Nanobody edits against the PH domain of Rho guanine nucleotide exchange factor 7

The target was the PH domain of human Rho guanine nucleotide exchange factor 7: DIKTLGNVTYMSQVLIQCAGSEEKNERYLLLFPNVLLMLSASPRMSGFIYQGKLPTTGMTITKLEDSENHRNAFEISGSMIERILVSCNNQQDLQEWVEHLQKQTK

The starting nanobody, numbered sequentially along its chain, was: EVQLVESGGGVVQPGGSLRLSCAASGFAVSNSMMYWYRQAAGIERELIASIFNSGMINYVDSVKGRFTISRDNSENTMYLQMNSLRAEDTGLYYCAKAELEFGPGNLLKFIPRYWGQGTLVTVSS

Computed backbone of the complex, before any changes:
């Protein structure tokens, strides 16, 4: 139930690249106090499709330098999380993600 | 209790500008998905601009480049700066706060559940 997750503390549209894949996917990330939801847009239904969730405890957040392969990016990793590359819309979006996520990880 | 109060509407000539305000109480605009809608006489309300938290802004094509949505978190207020106004911009302008709600299957939607009273914008020569 979404109401049990608390209030959204931050959200934005990003590009996600999972480990072992060269495909980058557009996703909306919604941060709640203890969990990060991953959604994709559904323009025809004027909504979002739930793609998955990650608990924020145990995440390691690594801010990345810009390169030819990614800009404004950070990486999510952890003992139960294969590396996920997140490319943000701009530098401000990147800073907000890193700040919020680092506050919510142990 | 969530409340939204629009202000700033008025009568303006084509090409003119207006700045609408949406004063919010009962929640923080900084952490909310919020919208501006407008309604011309005799038709359904239409979404014209949205702002998600601190970085995601979207507009319908008919207002892109002319309207700017923004917010001031210290005043807990959302704004719509409307420039280069046209006769077709005439209507009641509403601000709204959405809630995230379930649909069938894995579908999730942000549904506008809280509305202001509206503020009238008239563009006429």
């Amino acid at each position: 139930d979404i109401k049990t997750l608390g209030n959204v503390t931050y959200m934005s549209q990003v590009l996600i690249q999972c480990a072992g894949s060269e495909e980058k996917n557009e996703r909306y990330l919604l941060l709640f106090p203890n969990v990060l939801l991953m959604l994709s847009a559904s323009p025809r239904m004027s909504g979002f499709i739930y793609q998955g969730k990650l608990p924020t405890t145990g995440m390691t957040i690594t801010k990345l330098e810009d390169s030819e392969n990614h800009r404004n990016a950070f990486e999510i990793s952890g003992s139960m999380i294969e590396r996920i590359l997140v490319s943000c819309n701009n530098q401000q979006d990147l800073q907000e993600w890193v700040e919020h996520l680092q506050k919510q990880t142990k | 209790e969530v409340q939204l109060v629009e202000s700033g509407g008025g009568v303006v000539q084509p090409g003119g500008s207006l700045r609408l305000s949406c004063a919010a109480s009962g929640f923080a605009v900084s952490n909310s998905m919020m919208y501006w809608y407008r309604q011309a006489a005799g038709i359904e309300r239409e979404l014209i601009a949205s702002i998600f938290n601190s970085g995601m802004i979207n507009y319908v094509d008919s207002v892109k480049g002319r309207f700017t949505i923004s917010r001031d978190n210290s005043e807990n207020t959302m704004y719509l700066q409307m420039n280069s106004l046209r006769a077709e911009d005439t209507g009641l302008y509403y601000c709204a706060k959405a809630e995230l709600e379930f649909g069938p299957g894995n579908l999730l939607k942000f549904i506008p559940r809280y509305w202001g009273q509206g503020t009238l914008v008239t563009v006429s020569s």

All structures and changes in binding described here were predicted, not measured.

For the mutant with F102H and F110I, predicted binding was greatly weakened relative to the starting baseline. In the binder's CDR3 loop, F102 had rested on target D1 and I2, and F110 on target M11 and F48. The mutant could not be placed reliably. Losing hydrophobic surface was a plausible cause, though neither edit was isolated.

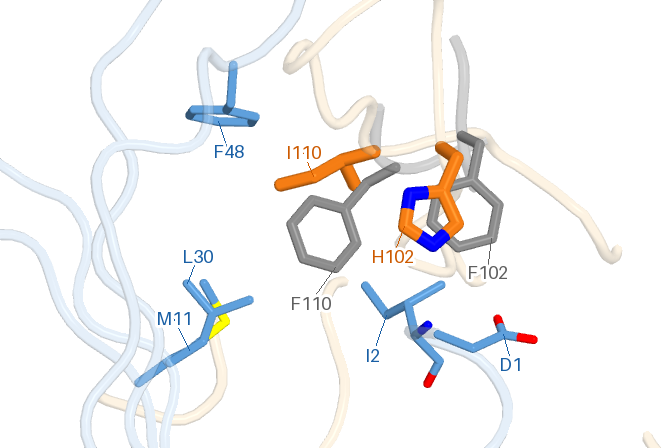
Binder edits F102H and F110I, old side chains gray and new ones orange, with target D1, I2, M11 and F48 in blue. Only one of the repeated predictions is pictured each time, with dashes for its possible hydrogen bonds; the discussion ignores those that don't recur across predictions.

The F52L and S54P form of the binder was predicted to grip the target about as tightly as the baseline, which stayed. In CDR2, leucine preserved the contact with target M11, while proline gave up a faint touch on target Q92. Binder F110 also lost contact with target M11, at no evident net cost.

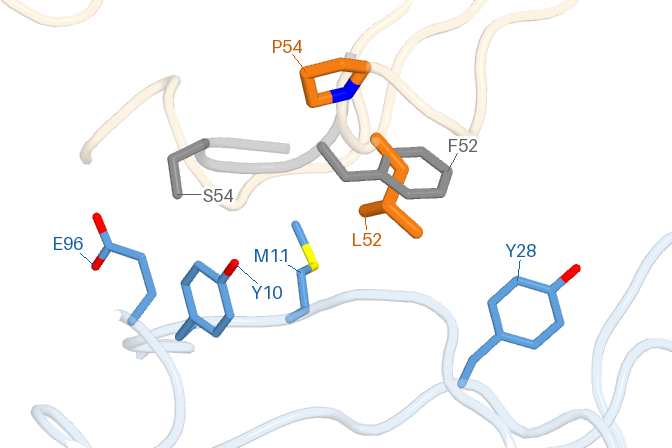
Binder edits F52L and S54P, with target Y10, M11, Y28 and E96.

For the L108F and K109R mutant, computed affinity held roughly steady, and neither edit was kept. The ring at 108 reached target I2, L37 and Y50 as well as L39, while arginine lost the lysine's packing against target S46. Hydrogen bonds to the backbone of target F48 and M45 survived. The gain and loss may have cancelled.

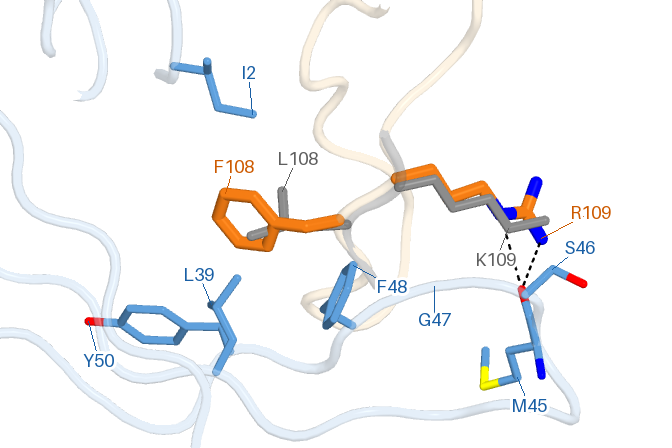
Binder edits L108F and K109R, with target I2, L39, M45, S46, F48 and Y50.

With F52L alone in place, the binder was predicted to fall far short of the baseline. F52 had leaned on target M11, and the mutant had no dependable binding arrangement. The same edit had been tolerated beside S54P, so its effect apparently depended on its neighbours.

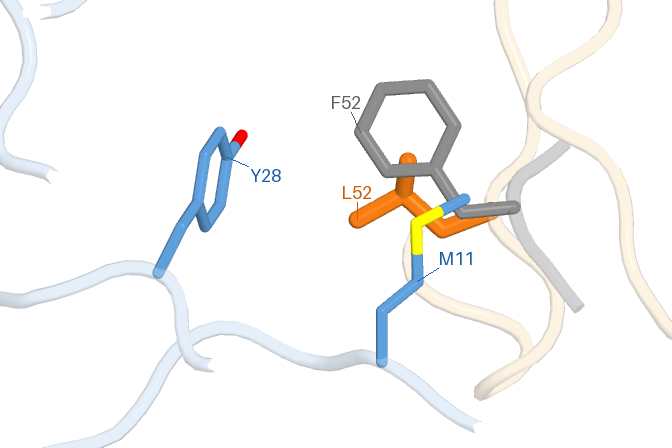
Binder edit F52L, with target M11 and Y28.

For N31R with L108F, modelled binding was much weaker than the baseline's. N31, in the binder's CDR1, had only grazed target V8 and T9, and the mutant's position was uncertain. Since L108F had been tolerated with K109R, the long, charged arginine at 31 was a reasonable but unproven suspect.

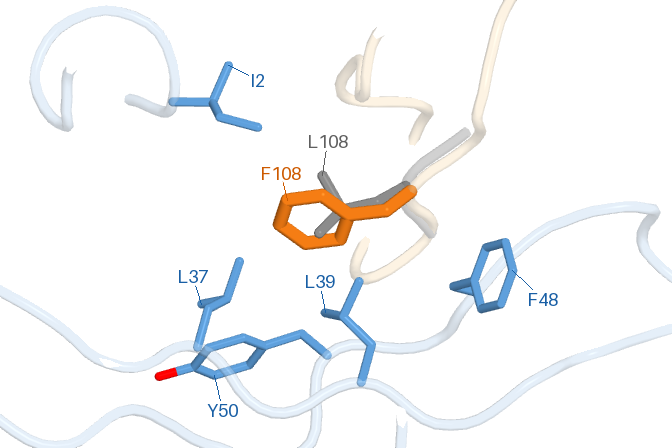
Binder edit L108F, with target I2, L37, L39, F48 and Y50.

The F102M and K109L form was expected to hold the target far less tightly. No reliable complex emerged. The edits removed the ring beside target D1 and I2, and the lysine that had touched target S46 and hydrogen-bonded to the M45 backbone. Either loss could have mattered.

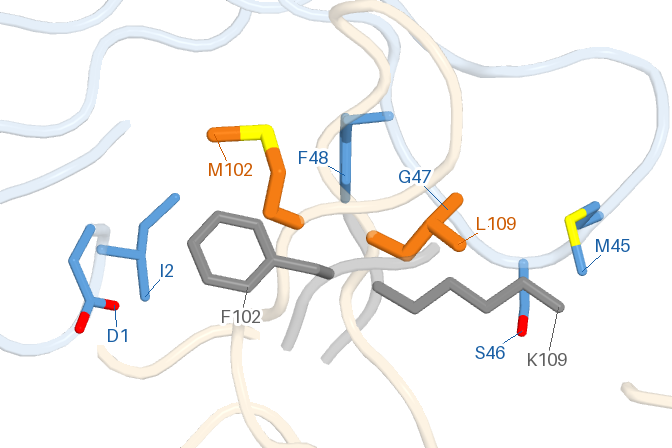
Binder edits F102M and K109L, with target D1, I2, M45 and S46.

For the L100D mutant, predicted affinity declined steeply. Binder L100 had lain against target I2, and the mutant found no convincing fit. Aspartate is costly to strip of water, and a hydrophobic partner such as isoleucine probably offered nothing in return.

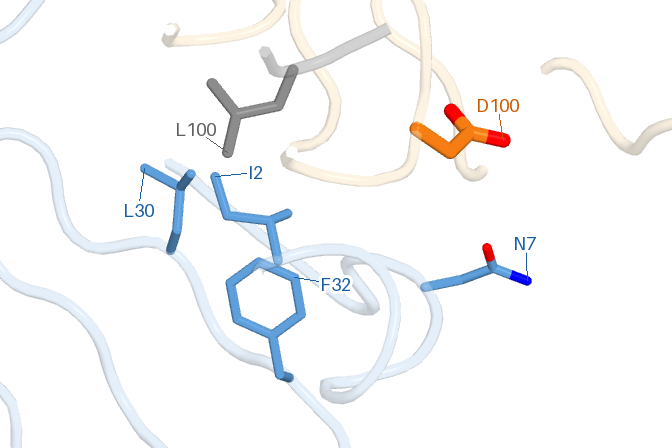
Binder edit L100D laid onto the baseline's pose, with target I2, N7, L30 and F32.

With L108D in place, the binder underperformed the baseline in predicted binding. L108 had touched target L39 and paired its backbone with target F48, whereas the mutant's contacts could not be assigned. Aspartate can make the same backbone bond, so placing a charge among hydrophobic residues was the likelier problem.

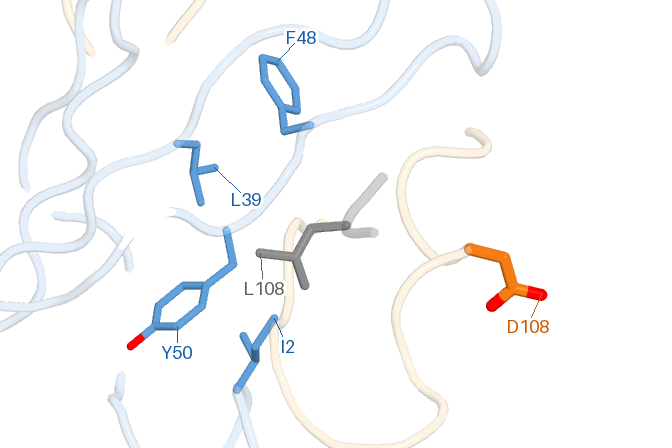
Binder edit L108D laid onto the baseline's pose, with target I2, L39, F48 and Y50.

For N31G with S32N, predicted binding improved, and this mutant became the baseline. Binder position 31 went from brushing target V8 and T9 to brushing only V8, and position 32 had no stable contact before or after. These contacts did not explain the gain.

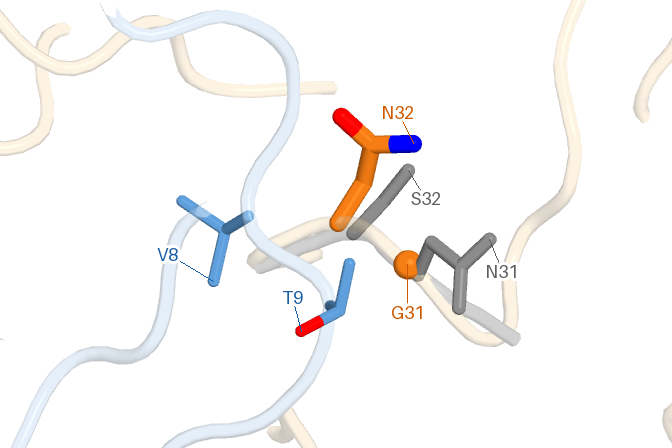
Binder edits N31G and S32N, with target V8 and T9.

The N106S and F110I form was predicted to grip much less tightly than this new baseline. Binder N106 had lain against target Y50 with their backbones hydrogen-bonded, and F110 had met target M11 and F48. The mutant gave no trustworthy placement. F110I had now appeared in two heavy losses, suggesting, without isolating it, a need for the ring.

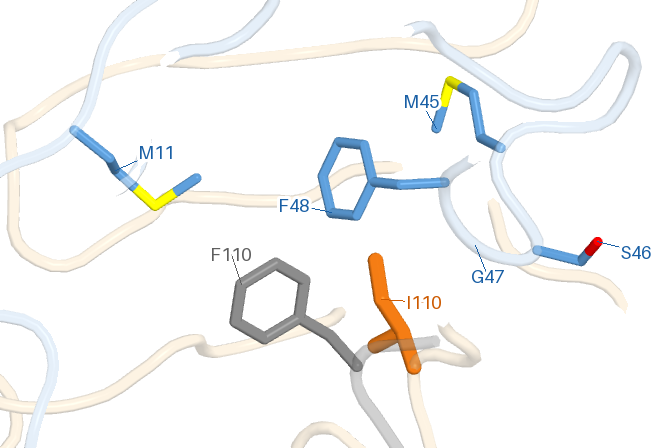
Binder edit F110I, with target M11, M45 and F48.

For the N106Y and L108Y mutant, computed affinity declined. In the baseline, binder L108 sat against target I2 and L39, and both edited positions bonded to the backbone of the target strand carrying F48 and Y50. Bulky tyrosines may have crowded that pairing, but the mutant's structure was too uncertain to tell.

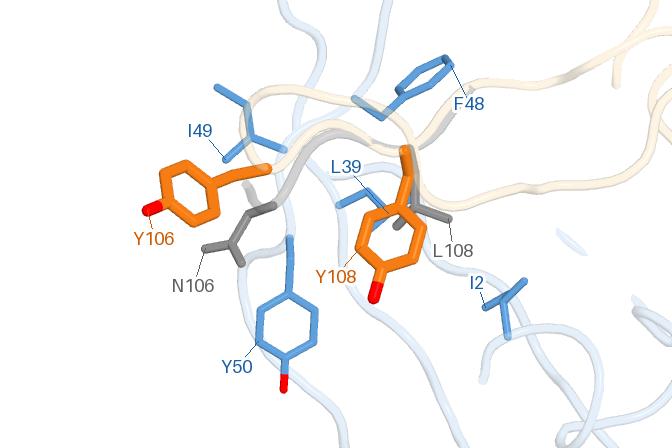
Binder edits N106Y and L108Y, with target I2, L39, F48 and Y50.

With L100P in place, the binder outperformed the baseline in predicted binding and replaced it. Proline kept the contact with target I2 and added V8 and F32. Binder F102, L108 and F110 also gained packing against target Y50, F48 and L30, respectively. Unlike aspartate, proline is nonpolar and restricts the backbone, which may have settled CDR3 against this hydrophobic surface.

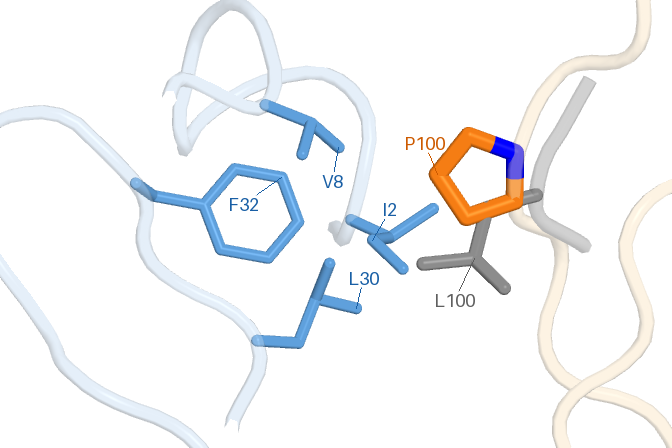
Binder edit L100P, with target I2, V8, L30 and F32.

For F52L with G55A, predicted binding improved greatly, and both edits entered the baseline. Binder L52 retained target V8 and M11 but lost Y10, while the new methyl group at 55 met target S12, where glycine had made no steady contact. Elsewhere, binder G31 formed a backbone hydrogen bond with target V8, and target K3 gained a salt bridge from binder E99 and packing from E101, although binder F110 left target L30. F52L alone had fared badly on the starting design, so any benefit from leucine probably needed A55 or the edits adopted since.

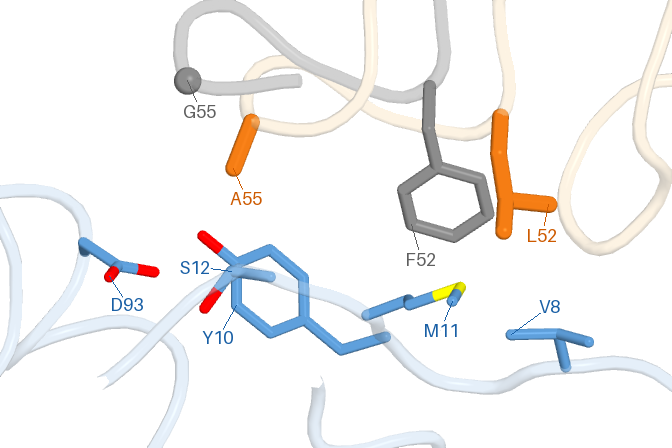
Binder edits F52L and G55A, with target V8, Y10, M11 and S12.

The L107M and F110M form was modelled as gripping far less tightly. Binder L107 had nestled against target M45, G47 and I49, but methionine only skimmed that region. Binder M110 still reached target M11 and F48 and added L30, yet the whole nanobody shifted, losing the bond from its G31 to target V8. New hydrogen bonds from CDR1 apparently did not compensate.

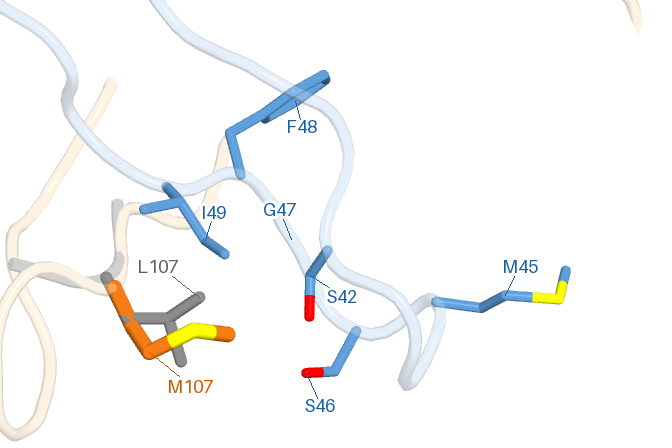
Binder edit L107M, with target S42, M45, G47 and I49.

For the M56A and N106L mutant, predicted affinity fell sharply. Binder M56 had spanned target M11, S12 and Y28, whereas alanine merely grazed Q13. Binder L106 kept both the packing and the backbone bond with target Y50. The nanobody shifted, pulling its A55 off target S12. The contacts pointed toward M56A, though it was never tested alone.

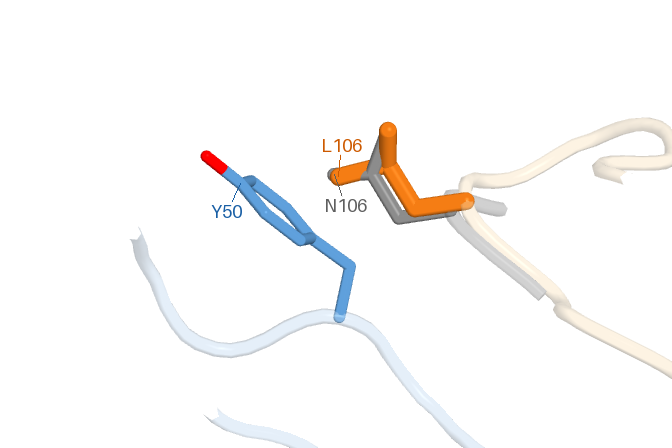
Binder edit N106L, with target Y50.

With P100S and L107N in place, the binder was predicted to perform far below the baseline. Polar side chains replaced the nonpolar ones that had met target I2 and the patch of M45, G47 and I49, and no well-defined complex resulted. Lost hydrophobic packing, perhaps with a looser loop, was the likely reason.

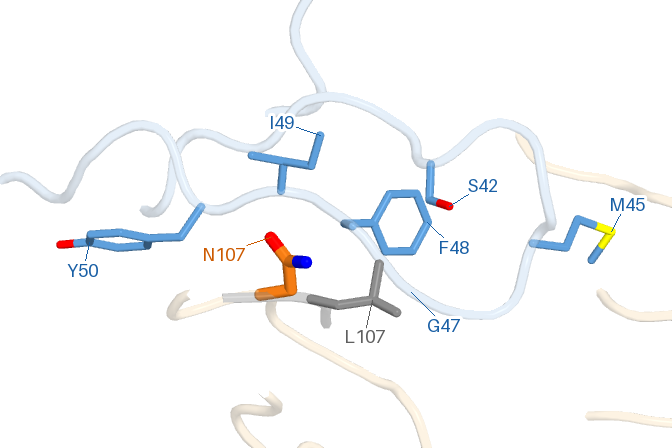
Binder edit L107N, with target M45, G47 and I49.

The best design carried N31G, S32N, F52L, G55A and L100P, and was predicted to bind far better than the start: EVQLVESGGGVVQPGGSLRLSCAASGFAVSGNMMYWYRQAAGIERELIASILNSAMINYVDSVKGRFTISRDNSENTMYLQMNSLRAEDTGLYYCAKAEPEFGPGNLLKFIPRYWGQGTLVTVSS

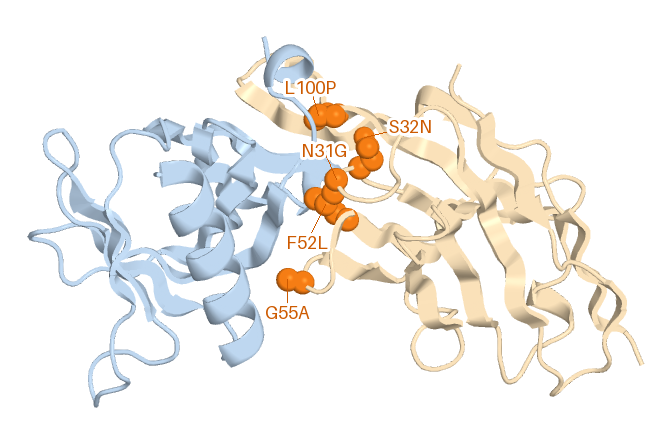
The final complex, with the target pale blue, the binder pale orange and side chains that differ from the start as orange spheres.

The predictions favored a binder whose CDR3 paired its backbone with target F48 and Y50, through binder positions 108 and 106, and surrounded that pairing with nonpolar side chains. That meant proline at 100 and phenylalanine at 102 near target I2, leucine at 107 against target M45 and I49, leucine or possibly phenylalanine at 108 by target L39, and phenylalanine at 110 by target M11 and F48. Lysine or arginine at binder 109 reached the target backbone, and binder E99 and E101 met target K3.

In the binder's other loops, the predictions favored G31 with N32, L52 with A55, and a long nonpolar side chain at 56 across target M11, S12 and Y28. They disfavored aspartate at binder 100 or 108, F52L on its own, and the paired edits that replaced binder F102, L107, F110 or M56. Most of these preferences came from pairs, so they applied more securely to combinations than to single residues.